Q: What are the target and the starting binder?

A: The target is a bacterial DUF2442 domain-containing protein: MTTLQTEIQIAKAQNVTVTDDSLTVDLTDGRTISVPLAWYPRLVHSTPQERNNWRLIGNGEGIHWPDLDEDLSVEGLLLGRPSGESQRSFQRWLDERAQRSKQS

The starting design is a 92-residue minibinder: GITLKELAKKLAEKLKDNYKDYRVPPDGLDWLIFLDKPDGSYHKIRLFKEGDGVAVRVNKNGDLITTVLIEEKDSEKLLEQAEEVAKEAIAQ

Backbone model:
Amino acid sequence: MTTLQTEIQIAKAQNVTVTDDSLTVDLTDGRTISVPLAWYPRLVHSTPQERNNWRLIGNGEGIHWPDLDEDLSVEGLLLGRPSGESQRSFQRWLDERAQRSKQS
Amino acid sequence: GITLKELAKKLAEKLKDNYKDYRVPPDGLDWLIFLDKPDGSYHKIRLFKEGDGVAVRVNKNGDLITTVLIEEKDSEKLLEQAEEVAKEAIAQ
Repeated sequence: MTTLQTEIQIAKAQNVTVTDDSLTVDLTDGRTISVPLAWYPRLVHSTPQERNNWRLIGNGEGIHWPDLDEDLSVEGLLLGRPSGESQRSFQRWLDERAQRSKQS
Repeated sequence: GITLKELAKKLAEKLKDNYKDYRVPPDGLDWLIFLDKPDGSYHKIRLFKEGDGVAVRVNKNGDLITTVLIEEKDSEKLLEQAEEVAKEAIAQ
């Protein structure tokens, strides 16, 4: 068996689709992965406009939602890692968000 | 002691000036720093616990540059050593 020294392809996102139930990421190598949206509570508590306002970071190794101050690692997504945010941190984010909507 | 999150954010602040953009995402228990340049090149730094220490892994455009284990309990010295590792790796 010859060890093939092809550069191990780092998983990179090229497109992101968020629905009410799922986060779907199209990868540059042709794969598509879909995970439950519930893994990422900030995305669950976002508007469609906020969910659609994503951008790539690290040349697609990460995804950032500016409106939510949320970041994801594509490698972590592929390894089945949901949000590690503590309930206290998430509640603080919810509280800050509620204050902003009172002053529309 | 300093958490990995706090360490990653402080380290990113020390490195950000030479980059167009940066973000500090979590990945499980690890913390990442993405440092992006206008030409599309980038560095990724992964901070993770290893035994009693903190490992600093640096990649450039996906390619591994180095992984260094830092066994320092003092928060300020840990940050200084992580910064030294990251800057040396970025310079390669």

Q: Where do they meet?

A: The binder's first three strands lie against target strands bearing Arg55, Ile57, Glu61, His64, Asp69, Asp71 and Ser73. Nearby on the target are the Gly58–Asn59 loop, Glu75 in a helix and Arg81 in another loop. All structures and binding changes here are computed, and none has been checked by measurement.

Q: What happens with R23K and Y42L, on binder strands 1 and 3?

A: Predicted binding is greatly reduced, and the pose shifts. Arg23 lies against the target's Ile57 and His64 and forms salt bridges with Asp69 and Asp71; lysine keeps only the Asp69 bridge. Leu42 cannot make the tyrosine's hydrogen bond to target Glu61 and ends up by Ile57 and His64. Either substitution could be responsible.

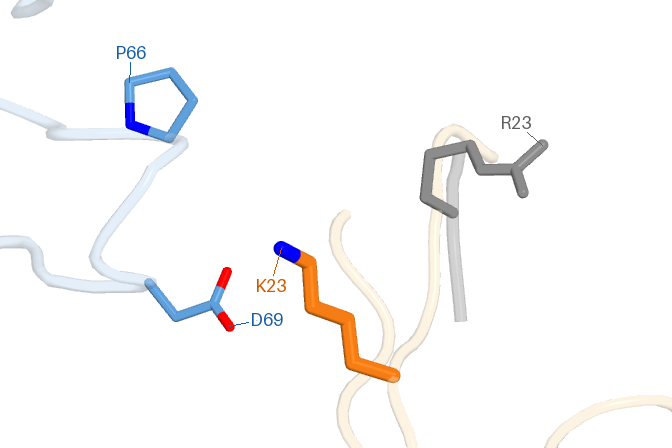
R23K near target Pro66 and Asp69, with the old binder overlaid on the new pose (old side chain gray, new orange, target residues blue). The close-ups each come from a single predicted structure, whose polar contacts are dashed; some don't hold up in repeat predictions, and the text doesn't count them.

Q: And G40D with D63N, on strands 3 and 5?

A: This mutant is a much poorer predicted binder. Gly40 only grazes target Asn59, and Asp63 has no steady partner. Asp40 pairs with target Arg55, and Asn63 hydrogen-bonds to Ser73 and Glu75, but in a different pose, so these contacts do not simply add to the original interface.

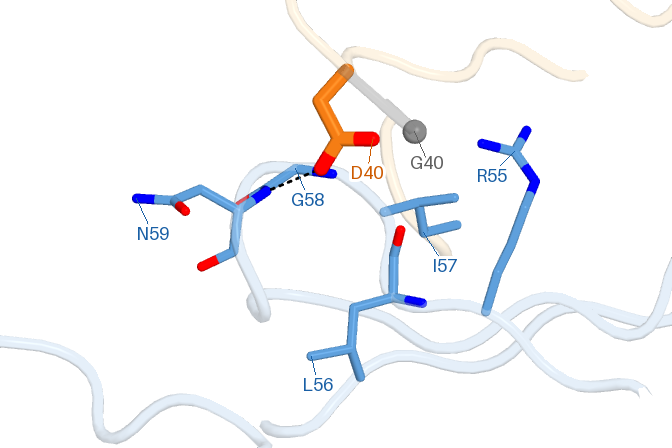
G40D beside target residues Arg55 to Asn59, with the old binder overlaid on the new pose.

Q: How about D21E and D27P on strand 1, with K44I on strand 3?

A: Predicted binding is sharply reduced, and the mutant cannot be placed reliably. The original residues all form salt bridges to the target: Asp21 with Arg55, Asp27 with Arg81, and Lys44 with Glu61 and Glu75. Proline and isoleucine remove charges, and proline also restricts the backbone, but the effects cannot be separated.

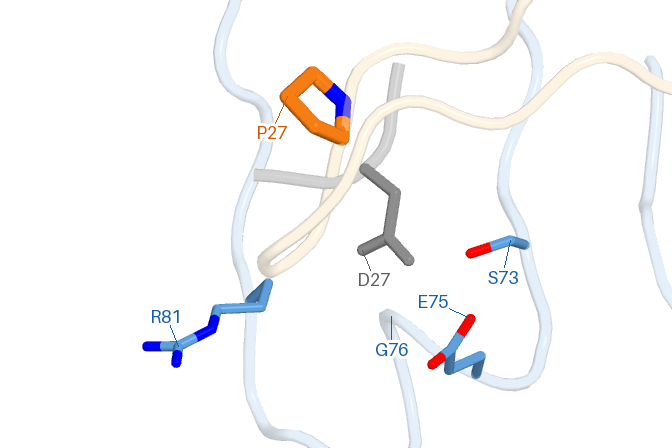
D27P with target Ser73, Glu75, Gly76 and Arg81.

Q: What about D27M with L32I, on strands 1 and 2?

A: Predicted binding is reduced. Met27 rests on the target's Glu75, Gly76 and Leu79, giving up the aspartate's bonds to Ser73 and Arg81. Position 32 loses its faint touch on Ser73, and binder Arg46 loses its bridge to Glu75. The new packing apparently does not repay the lost polar contacts.

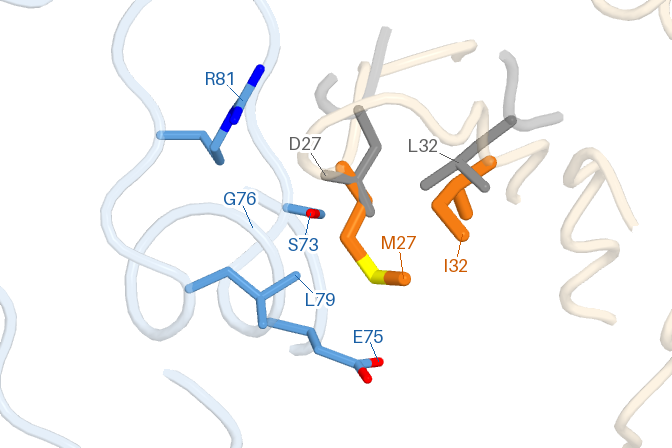
D27M and L32I with target Ser73, Glu75, Gly76, Leu79 and Arg81.

Q: What does R46K do, on strand 3?

A: It gives a far poorer predicted binder, with no dependable pose. Arg46 bridges to target Glu75 while sitting near the like-charged Arg81. Lysine is shorter and offers fewer hydrogen bonds, so it may hold Glu75 less well in this setting.

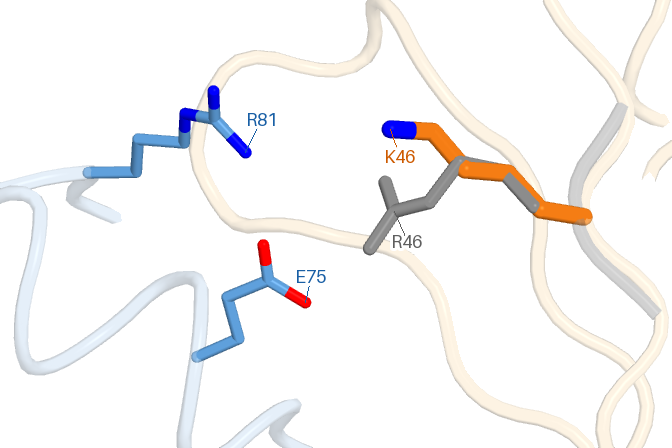
R46K overlaid on the earlier pose, beside target Glu75 and Arg81.

Q: And D27E, on strand 1?

A: Predicted binding is heavily reduced, and the docking becomes uncertain. Asp27 reaches the target's Ser73 and Arg81 while lying near the negative Glu75. Glutamate keeps the charge but adds a carbon, which suggests that length matters here too.

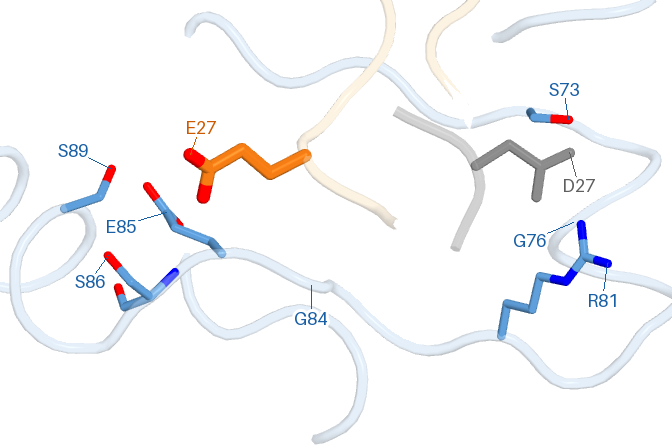
D27E overlaid on the earlier pose, among target residues including Ser73, Arg81 and Glu85.

Q: What comes of D36Y, on strand 2?

A: The mutant is a much poorer predicted binder and has no trustworthy placement. Asp36 hydrogen-bonds to the backbone of target Gly58. A bulky aromatic ring probably cannot reproduce that close fit against the loop.

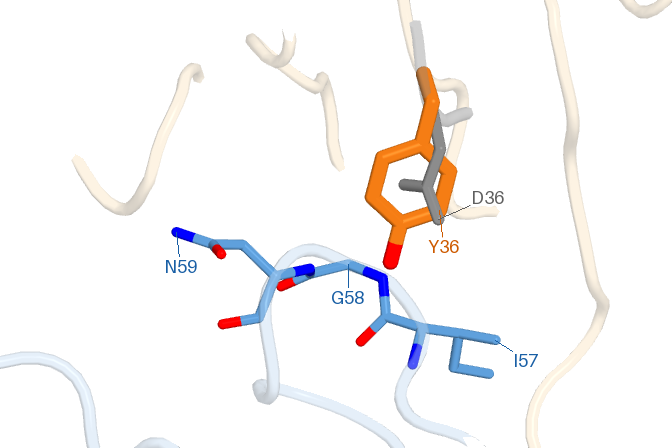
D36Y overlaid on the earlier pose, beside target Ile57, Gly58 and Asn59.

Q: And Q81L, in the binder's second helix?

A: Predicted binding is greatly reduced, with no clear pose. Binder Gln81 has no steady contact with the target in the starting design, so the contacts do not explain this result.

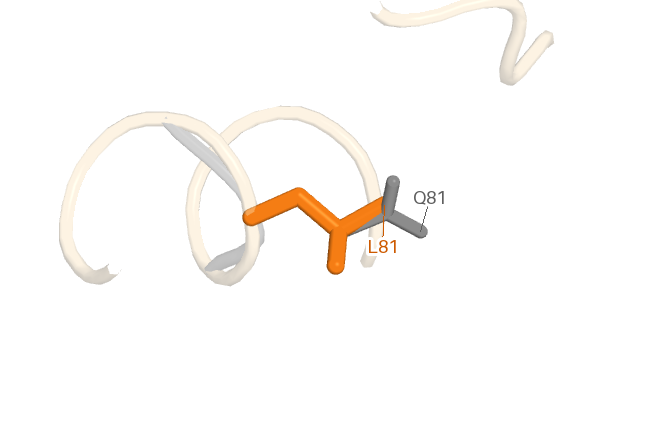
Q81L overlaid on the earlier pose, with no target residue close enough to draw.

Q: What about L32A and D36A on strand 2, with D63E on strand 5?

A: This is a far poorer predicted binder, again without a reliable pose. Leu32 only brushes target Ser73 and Asp63 has no regular partner, whereas alanine at 36 removes the side chain that bonds to target Gly58. That loss is a plausible cause, though it is not isolated.

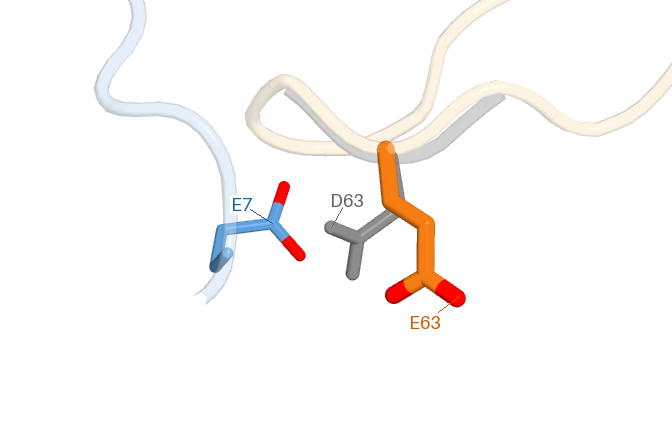
D63E overlaid on the earlier pose, near target Glu7.

Q: How does P26R on strand 1 fare together with R46K?

A: Predicted binding is improved, and this becomes the best design so far. Pro26 scarcely reaches target Ser73, while Arg26 extends to lie against Gly84 and Glu85. Lys46 lacks the bridge to target Glu75, and binder Asp27 loses its hydrogen bond to Ser73. Since R46K alone does badly, Arg26 probably supplies the gain or makes the lysine tolerable.

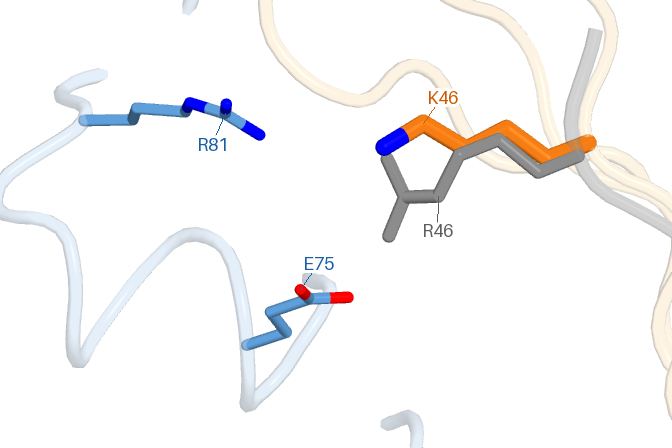
R46K with target Glu75 and Arg81.

Q: What does K44I do on that background?

A: It makes a better predicted binder and is carried forward. Lys44's salt bridge with target Glu61 gives way to isoleucine packing against the same residue. Elsewhere, binder Lys46 and Arg57 now pair with target Glu75, and binder Asp30 with Arg81. Isoleucine suits strands, and removing a positive charge may let its neighbours engage Glu75. Its earlier showing alongside D21E and D27P thus says little about K44I itself.

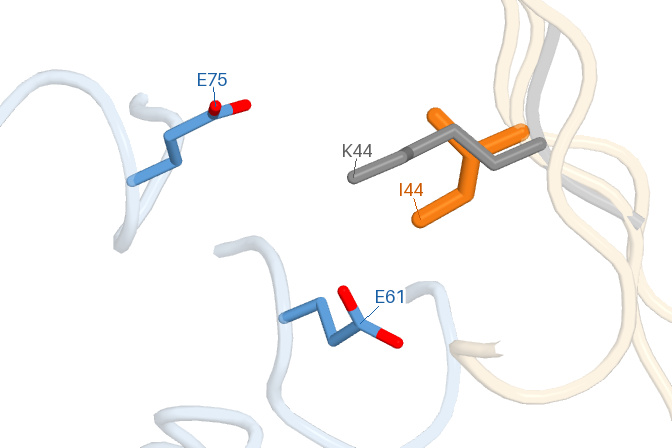
K44I with target Glu61 and Glu75.

Q: And P25V on strand 1, N59T on strand 4 and L79F in helix 2?

A: Predicted binding is improved, so all three join the best design so far. Val25 sits on target Asp71 as proline does, Thr59 newly grazes Ile8, and position 79 stays out of steady contact. The main change involves the target's N-terminal segment: binder Arg57 meets Ile8, Leu64 meets Thr6, and Thr67 forms a backbone hydrogen bond with Leu4. Valine and threonine favor strands and may steady the sheet, but no single substitution can be credited.

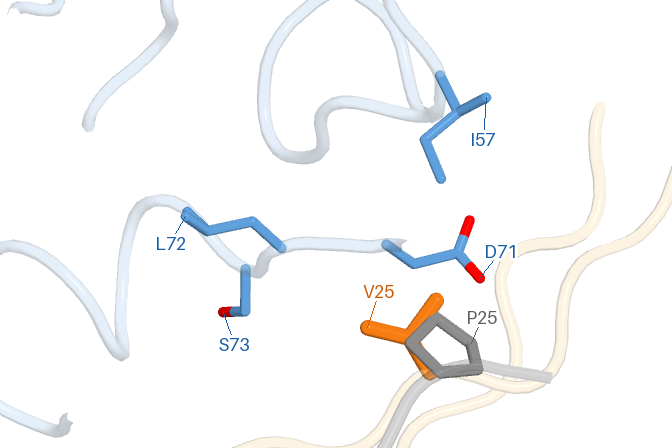
P25V with target Ile57, Asp71, Leu72 and Ser73.

Q: What happens with R23K and F34R, on strands 1 and 2?

A: Predicted binding is sharply reduced, and the pose is uncertain. Phe34 covers the target's Ile57, Gly58, Glu61 and Gly62, and Arg23 also leans on Ile57 while bridging Asp69 and Asp71. Replacing the ring with a flexible charge and shortening its neighbour probably disrupts this shared patch.

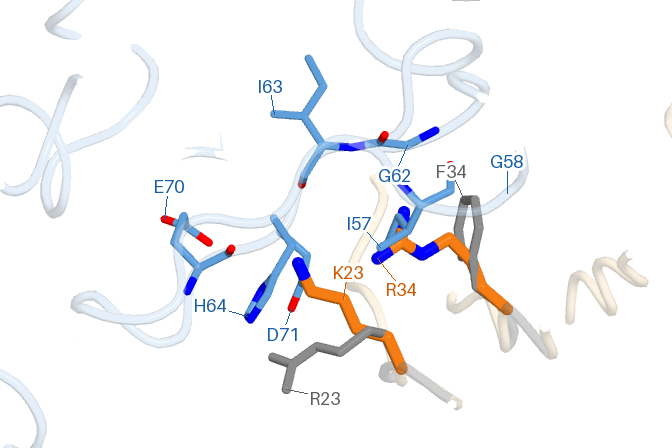
R23K and F34R overlaid on the earlier pose, near target residues including Ile57, His64 and Asp71.

Q: And L64V, on strand 5?

A: Predicted binding is essentially unchanged, and leucine stays. Leu64 touches the target's Thr6 and Ile8, while the shorter valine reaches only Ile8. This contact with Thr6 seems dispensable.

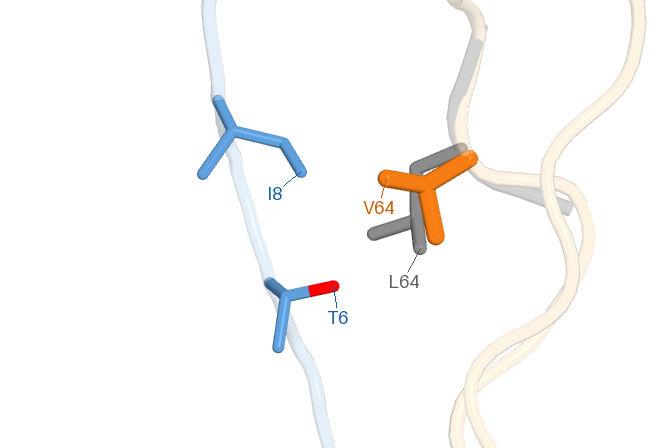
L64V with target Thr6 and Ile8.

Q: How about R23S, F34V and R57H, on strands 1, 2 and 4?

A: The result is a much poorer predicted binder that cannot be docked with confidence. Serine cannot form Arg23's bridges to target Asp69 and Asp71, and valine offers Ile57 less surface than Phe34. Histidine, shorter and mostly neutral, is an unlikely replacement for Arg57 against target Glu75 and Ile8. Any of these could contribute.

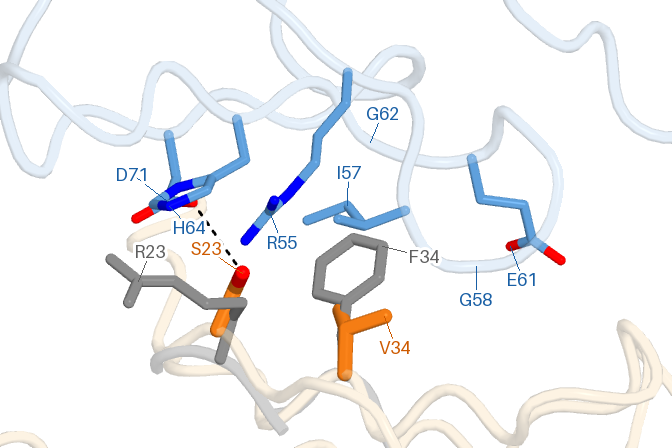
R23S and F34V among target residues including Ile57, Glu61, His64 and Asp71.

Q: What about R23D with F34Y?

A: Predicted binding is greatly reduced. Tyr34 keeps the phenylalanine's packing and adds a hydrogen bond to the backbone of target Glu61. Asp23 still touches Ile57, but loses the arginine's salt bridges and puts a negative charge near target Asp71. The charge reversal is the likelier cause, although neither substitution appears alone.

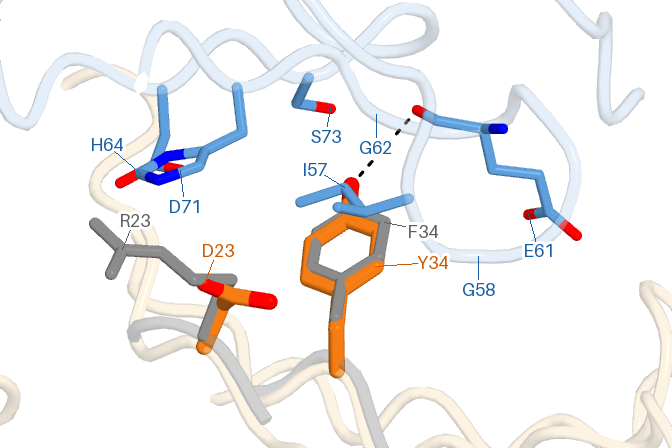
F34Y and R23D among target residues including Ile57, Glu61, His64 and Asp71.

Q: And Q81K, in helix 2?

A: Predicted binding is about the same, so glutamine remains. In the best design so far, Gln81 lies against target Met1, and lysine does likewise. Either long polar side chain appears adequate.

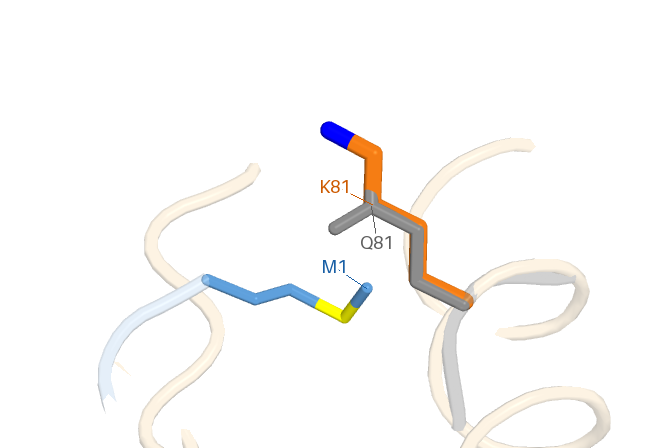
Q81K beside target Met1.

Q: What comes of V24I on strand 1, N61L in a loop and V85Y in helix 2?

A: This mutant is a poorer predicted binder. Position 24 still only skims target Asp71, and position 61 moves its light touch from Glu61 to Asn59. Tyr85 loses the valine's contact with target Met1. Binder Asp63 gains a bridge to Lys12, but Arg57 slips off Ile8, and Leu64 and Thr67 lose interactions with Thr6. A looser hold on the target's N-terminal segment may explain the decline.

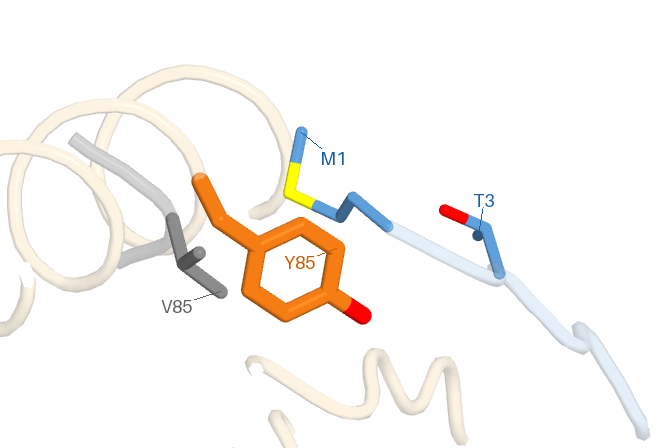
V85Y with target Met1 and Thr3.

Q: Which design is best overall?

A: The one carrying P25V, P26R, K44I, R46K, N59T and L79F, a far better predicted binder than the start, with a confidently modelled interface: GITLKELAKKLAEKLKDNYKDYRVVRDGLDWLIFLDKPDGSYHIIKLFKEGDGVAVRVTKNGDLITTVLIEEKDSEKLFEQAEEVAKEAIAQ

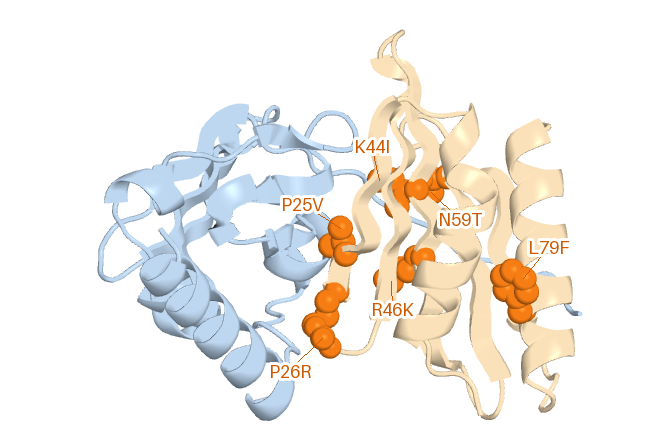
The final complex, with the target pale blue, the binder pale orange and side chains that differ from the start as orange spheres.

Q: What does this target want from a binder?

A: At the centre, the predictions favor an aromatic ring at binder position 34 over target Ile57, and arginine at 23 spanning Asp69 and Asp71. Asp36 and Tyr42 bond to the target's Gly58 and Glu61, and Asp21 pairs with Arg55. The evidence for 21, 23, 34 and 42 comes only from combined substitutions.

Toward the target's helix, they favor a short acid at 27, joined by Asp30, facing Arg81, and positive side chains at 46 and 57 facing Glu75. Isoleucine is preferred over lysine at 44, and Arg26 extends the interface to Gly84 and Glu85. Strand 5 holds the target's N-terminal segment through backbone bonds from Thr67 and Leu69, with nonpolar packing from Leu64, Val68 and Ile70, and from Val85 in helix 2.

The predictions argue against a negative charge at 23, a small or charged residue at 34, bulk at 36, and lengthening or neutralizing Asp27. Lysine at 46 is favored only in designs that also carry Arg26, so even a conservative substitution needs judging alongside its neighbours.